Substitutions in a minibinder against an acyl carrier protein

The binder covers a mostly helical surface of the acyl carrier protein from Candidatus Borkfalkia ceftriaxoniphila, where a hydrophobic strip runs between a serine and a group of acidic side chains. All structures and effects on binding here are computed, and none has been checked by experiment.

Target sequence: MEAENTVRNIVWQNCNGGEMPELDTELKDLNLDSLSFIAVIVGLEEAFGFEFKDEELNVYGYRTVRDLLSRVQKSREDITCII

Starting binder, 94 residues: SNLEKEKEELEREARELRREAHEEEKVVKKEIKTPEEKEAFAEKAEKSLAEAKEKRAEAKELLKENPNDEILKNIIREFRISILLIIYLLALVQ

The two are predicted to dock like this:
């Protein structure tokens, strides 16, 4: 819930105008250039206290905003949750 | 102090790398076409990536001694941006 809004806001801050993106919005539709996408990645790392692994930075690994949220939530669950 | 000189040098190196990586994006998109050119770029980029990671780690060690130093935090962030851009360019060249 808080993580969802934080992720959407970070993505929105790096978009060039428009409405706040929804979770199912495809990242390719947001007109992010390379530096803007990298700013999203760094923003998520700083906000949630983790770093993406090099192999996780494959452009094909994140289609939607929800995919970014899922990755962020996994890092938080790995710290606090035993399944 | 030696700490301030180390921070100044790391800050300069981070800014220089960031600018070089951004300029390399233009080169990759327009000038690198042949397999030989792609391999030469990748070799150079891998060396830059390794050095950037080493310098960022150096800045992180300094941050442990000065945990609220905003200059060090910015240096670490700048190297991270450059590292990510280099990784992106390596993927783009393939």
């Amino acid at each position: 819930m808080e993580a969802e809004n934080t992720v959407r806001n970070i993505v929105w801050q790096n978009c060039n105008g428009g409405e706040m993106p929804e979770l199912d919005t495809e990242l390719k539709d947001l007109n992010l250039d390379s530096l803007s996408f990298i700013a999203v990645i760094v923003g998520l790392e700083e906000a949630f206290g983790f770093e993406f692994k090099d192999e996780e930075l494959n452009v094909y690994g994140y289609r939607t905003v929800r995919d970014l949220l899922s990755r962020v939530q996994k890092s938080r669950e790995d710290i606090t949750c035993i399944i | 102090s030696n700490l301030e000189k180390e921070k100044e040098e790391l800050e300069r190196e981070a800014r220089e790398l960031r600018r070089e990586a951004h300029e390399e994006e233009k080169v990759v998109k327009k000038e690198i076409k042949t397999p030989e050119e792609k391999e030469a770029f990748a070799e150079k980029a891998e060396k830059s990536l390794a050095e950037a990671k080493e310098k960022r780690a150096e800045a992180k060690e300094l941050l442990k001694e000065n945990p609220n130093d905003e200059i060090l935090k910015n240096i670490i962030r700048e190297f991270r941006i450059s590292i990510l851009l280099i990784i992106y360019l390596l993927a783009l060249v393939q």

The binder's third helix lays Leu84, Leu85 and Ile87 along the strip, formed by target Ile38, Ile41 and Leu57. Binder Lys53, Arg56, Lys60, Arg77 and Arg80 pair with the target's acids. Each mutant is compared with the parent sequence, the best design up to that point.

The K53R/R80F mutant's predicted affinity falls sharply, and it cannot be placed reliably on the target. In the parent, Lys53 pairs with target Asp54, while Arg80 pairs with Glu45 and hydrogen-bonds to the Phe52 backbone. Phenylalanine can do neither of Arg80's jobs, which makes it the likelier culprit.

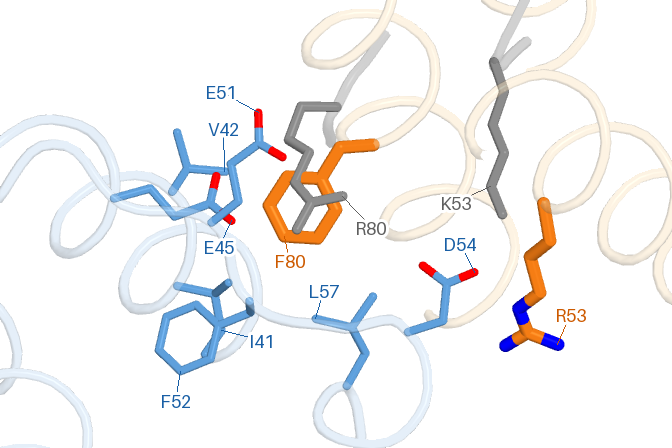
R80F and K53R near target Glu45, Glu51, Phe52 and Asp54, with old side chains gray, new ones orange and target residues blue. Dashes in these pictures mark polar contacts in a single prediction; the discussion ignores those that don't recur across predictions.

With E25D/Y88L installed, the design is expected to bind about as well as its parent. The shorter Asp25 loses the hydrogen bond to target Ser34, while position 88 moves from Ser34 to the nonpolar Phe37 and Ile38. A loss and a gain may cancel, and the parent stays.

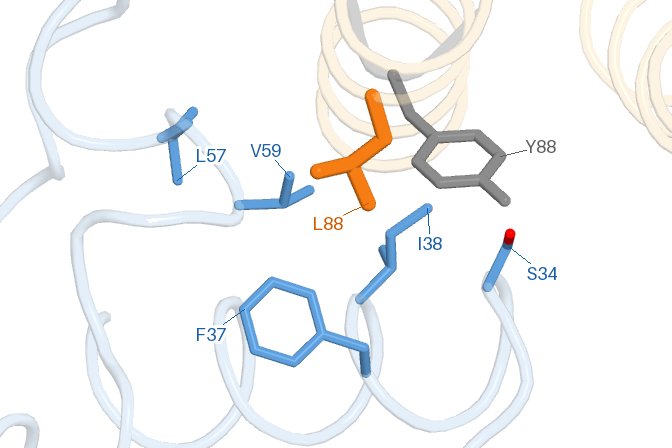
Y88L near target Ser34, Phe37 and Ile38.

Predicted affinity for K53L/I81A is severely compromised, and no dependable binding arrangement emerges. Leucine cannot keep Lys53's salt bridge to target Asp54, and alanine shrinks a side chain that only grazes Ile38 and Val42. Either could be responsible.

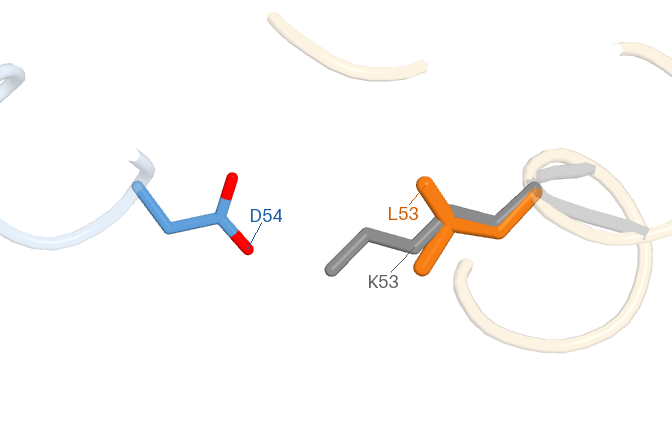
K53L, overlaid on the parent's pose, beside target Asp54.

With E25Q/R80Y present, the modeled hold on the target loosens greatly, leaving the binder's position uncertain. Glutamine could in principle still hydrogen-bond to target Ser34, but tyrosine cannot replace Arg80's salt bridge to Glu45. An aromatic ring may suit this acidic spot poorly.

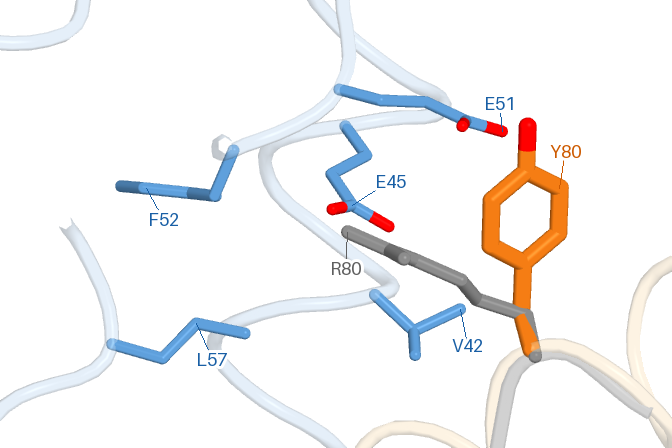
R80Y, overlaid on the parent's pose, near target Glu45, Glu51 and Phe52.

H22R/R80K is predicted to reduce affinity greatly, again without a trustworthy placement. His22 only brushes target Leu35. Lysine retains the charge of Arg80, though with fewer hydrogen-bond donors for target Glu45 and the Phe52 backbone. The pair does not show which substitution matters.

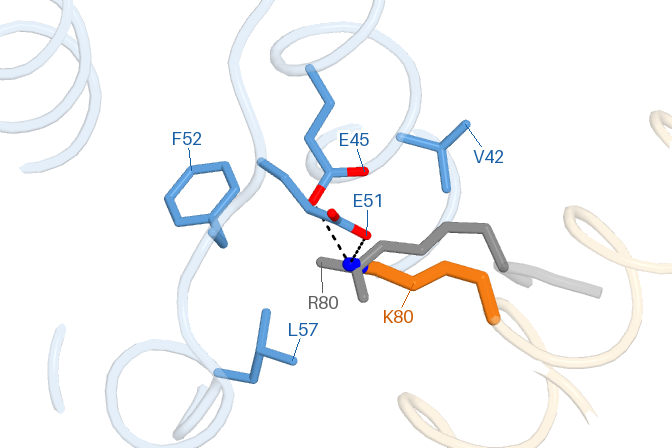
R80K near target Glu45, Glu51 and Phe52.

The K53R/L84M mutant's computed affinity decreases. Arg53 keeps the salt bridge to target Asp54, and Met84 adds Val42 to leucine's partners, Ile38, Ile41 and Leu57. Binder Tyr88 gains target Val59, while Arg77 loses Val42. These contacts do not explain the decline.

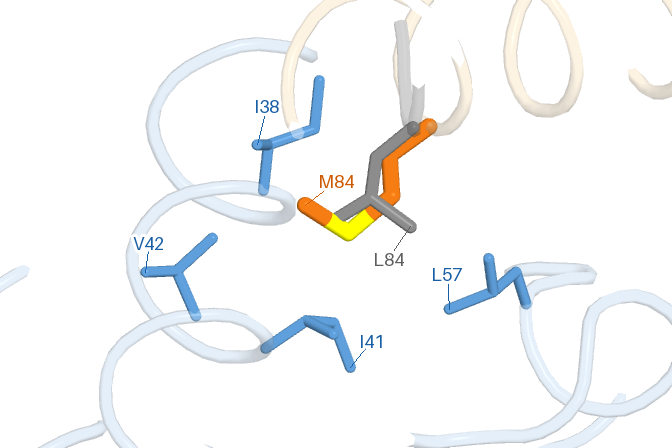
L84M among target Ile38, Ile41, Val42 and Leu57.

With L85Y/Y88L installed, the design is predicted to be a superior binder. Leu85 reaches only target Ile38, whereas Tyr85 also covers Ser34 and Leu35. Leu88 gives up Ser34 for Ile38. The exchange plausibly covers this end of the strip better, and both substitutions enter the parent sequence.

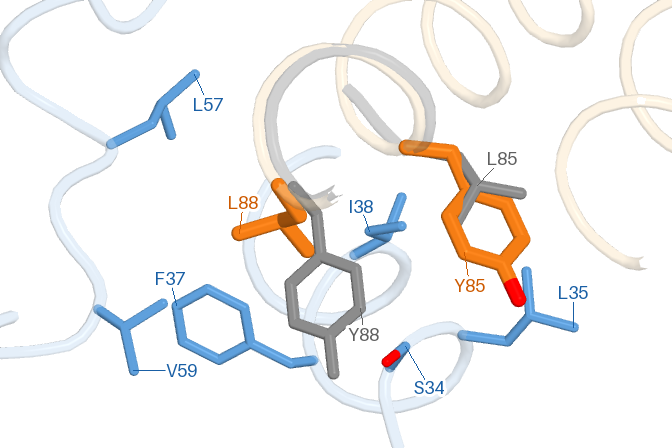
L85Y and Y88L near target Ser34, Leu35, Phe37 and Ile38.

Predicted affinity for R77F/I87F is compromised. Phe77 still lies against target Val42 but cannot form arginine's salt bridge to Glu46. Phe87 meets the same Asp54 and Leu57 as isoleucine, and binder Leu88 picks up Ser34. The lost charge pair is a plausible cause, though bulk at 87 may contribute.

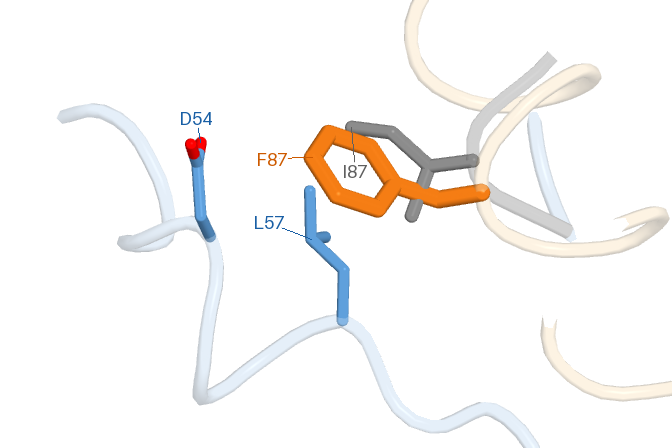
I87F beside target Asp54 and Leu57.

With L84K/A91N present, the modeled hold tightens. Lys84 loses target Ile41, but its hydrocarbon stem lies along Ile38, Val42 and Leu57 while its amine pairs with Glu45. Asn91 hydrogen-bonds to the backbone of Asp54 and Leu57, where alanine made no lasting contact.

Binder Arg80 also gains a salt bridge to target Glu46 and leaves Glu51, while Lys53 and Arg56 lose their bridges to Asp54 and Glu51. The new polar contacts apparently outweigh these losses, and both substitutions are carried forward.

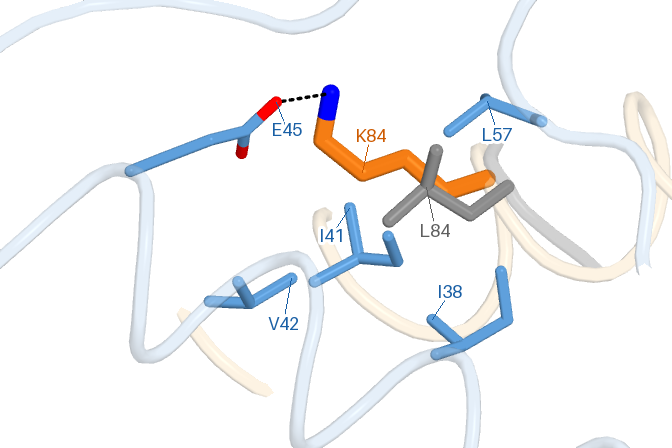
L84K near target Ile38, Val42, Glu45 and Leu57.

R77K/N91E is predicted to reduce affinity greatly. Lys77 preserves the salt bridge to target Glu46 and touches Val42, but Glu91 loses both backbone hydrogen bonds and merely skims Asp54. Binder Ile81 gains Val42, and Leu88 loses Phe37. Replacing a hydrogen-bond donor with a negative charge beside an aspartate is the likelier problem.

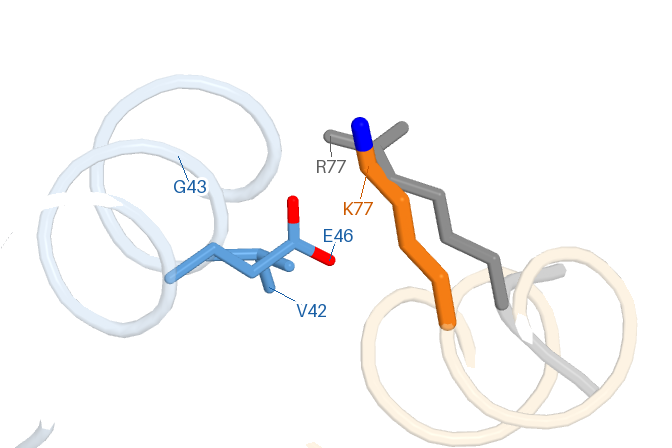
R77K near target Val42, Gly43 and Glu46.

The E25A/Y85D mutant's expected affinity drops steeply. Ala25 cannot hydrogen-bond to target Ser34, and Asp85 trades tyrosine's coverage of Ser34 and Leu35 for contact with Ile38. Binder His22 now reaches Leu35. Since the Ser34 bond was lost earlier without net harm, suspicion falls mainly on the carboxylate against the hydrophobic strip.

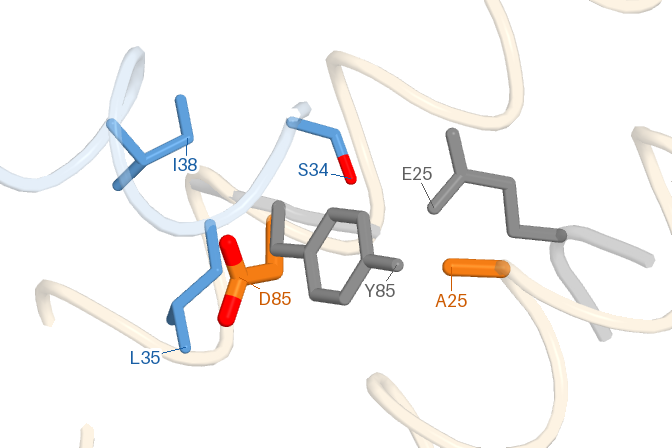
Y85D and E25A near target Ser34, Leu35 and Ile38.

With K84Y/Y85K installed, the design is predicted to be a far inferior binder. Tyr84 adds target Ile41 but turns the Glu45 salt bridge into a hydrogen bond. Lys85 leaves Ser34 and Leu35 for Ile38. The swap seems to move the charge away from its acid and the ring away from its patch.

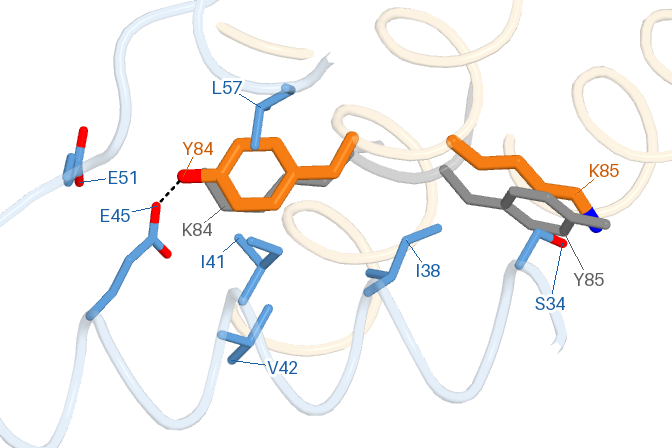
K84Y and Y85K near target Ser34, Ile38, Val42 and Glu45.

Predicted affinity for H22K/R80K is improved, and this mutant becomes the parent. Lys22 brushes target Leu35, where histidine has no persistent contact. Lys80 keeps Val42 and the Glu45 salt bridge but drops the bridge to Glu46. The contacts offer no clear reason for the gain. R80K fared badly alongside H22R in the starting design, so its effect probably depends on the surrounding sequence.

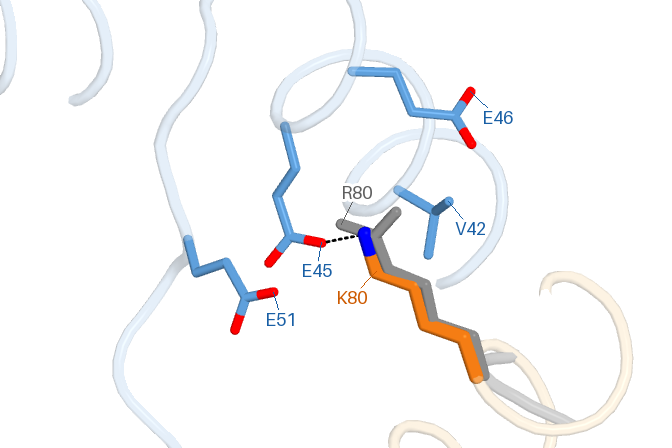
R80K near target Val42, Glu45 and Glu46.

With R77L/Y85L present, the modeled hold loosens. Leu77 loses the salt bridge to target Glu46 and scarcely reaches Val42, although binder Lys80 takes up Glu46. Leu85 touches Ser34 and Ile38 but misses Leu35. Either loss could account for the decline.

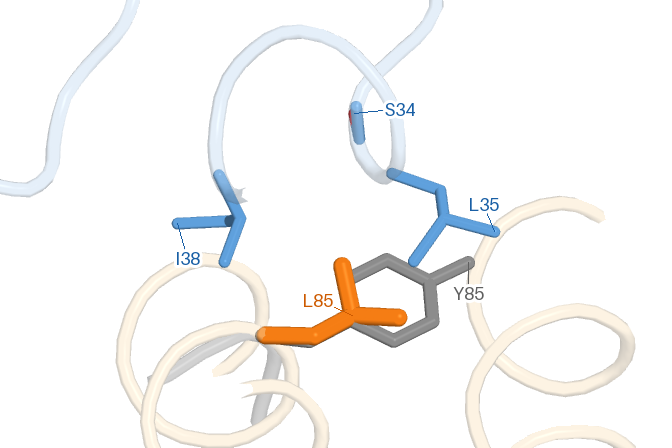
Y85L near target Ser34, Leu35 and Ile38.

E9K/E43K is predicted to leave affinity about the same. Neither binder position has lasting contact with the target before or after, so positive charge away from the interface seems to offer little. The parent is retained.

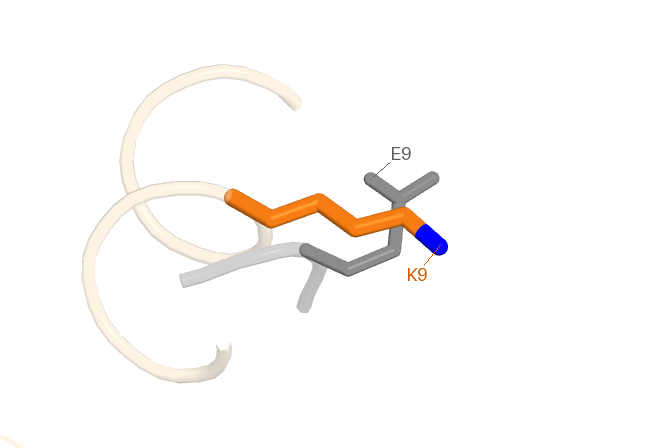
E9K, with no target residue close enough to be drawn.

The I81K/L88K mutant's computed affinity decreases sharply. Lys81 meets the same target Ile38 and Val42 as isoleucine, but brings a charge to them. Lys88 abandons Phe37 and Ile38 to hydrogen-bond with Ser34, and binder Asn91 loses its bond to the Leu57 backbone. Unlike Lys84, neither lysine finds an acid, which may explain the cost.

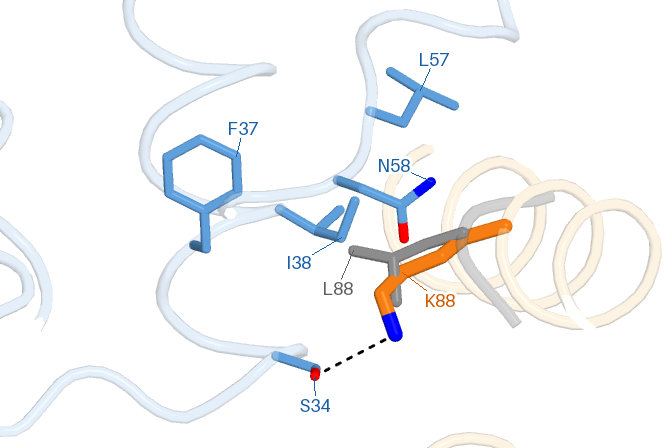
L88K near target Ser34, Phe37, Ile38 and Leu57.

The best design overall carries H22K/R80K/L84K/L85Y/Y88L/A91N. It is predicted to bind far better than the starting binder, with a confidently modeled interface.

Final sequence: SNLEKEKEELEREARELRREAKEEEKVVKKEIKTPEEKEAFAEKAEKSLAEAKEKRAEAKELLKENPNDEILKNIIREFKISIKYIILLLNLVQ

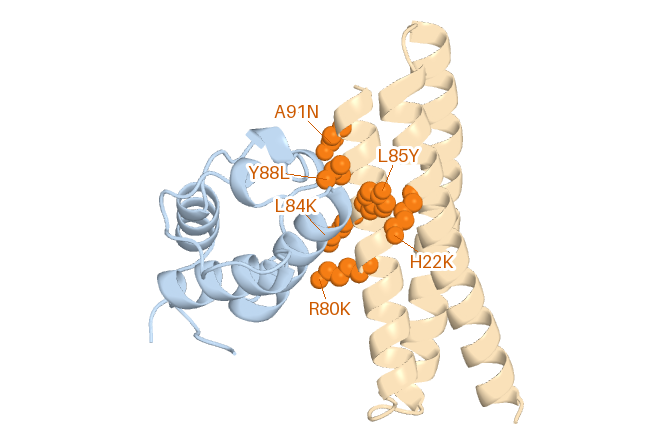
The final complex, with the target pale blue, the binder pale orange and side chains that differ from the start as orange spheres.

The predictions favor a helix that covers this target's hydrophobic strip and places positive charges at its acidic edge, though paired substitutions leave each residue's share uncertain. On the strip, they favor binder Ile81 against target Ile38 and Val42, an aromatic Tyr85 over Ser34 and Leu35, Ile87 against Leu57, and Leu88 against Phe37 and Ile38. At the edge, they favor basic residues at 77 and 80 for target Glu46 and Glu45, and Lys84, which spans nonpolar surface to reach Glu45. A neutral hydrogen-bond donor, Asn91, suits the target backbone at Asp54 and Leu57. Binder Arg18, Glu25 and Leu92 add peripheral contacts with target Leu35, Ser34 and Tyr60.

The predictions disfavor mutants with unpaired charges at 81, 85 or 88, an acid at 91, or uncharged replacements at 77 and 80. Touching more target residues is not enough, as the mutants with methionine or tyrosine at 84 suggest: each side chain should match the chemistry it meets.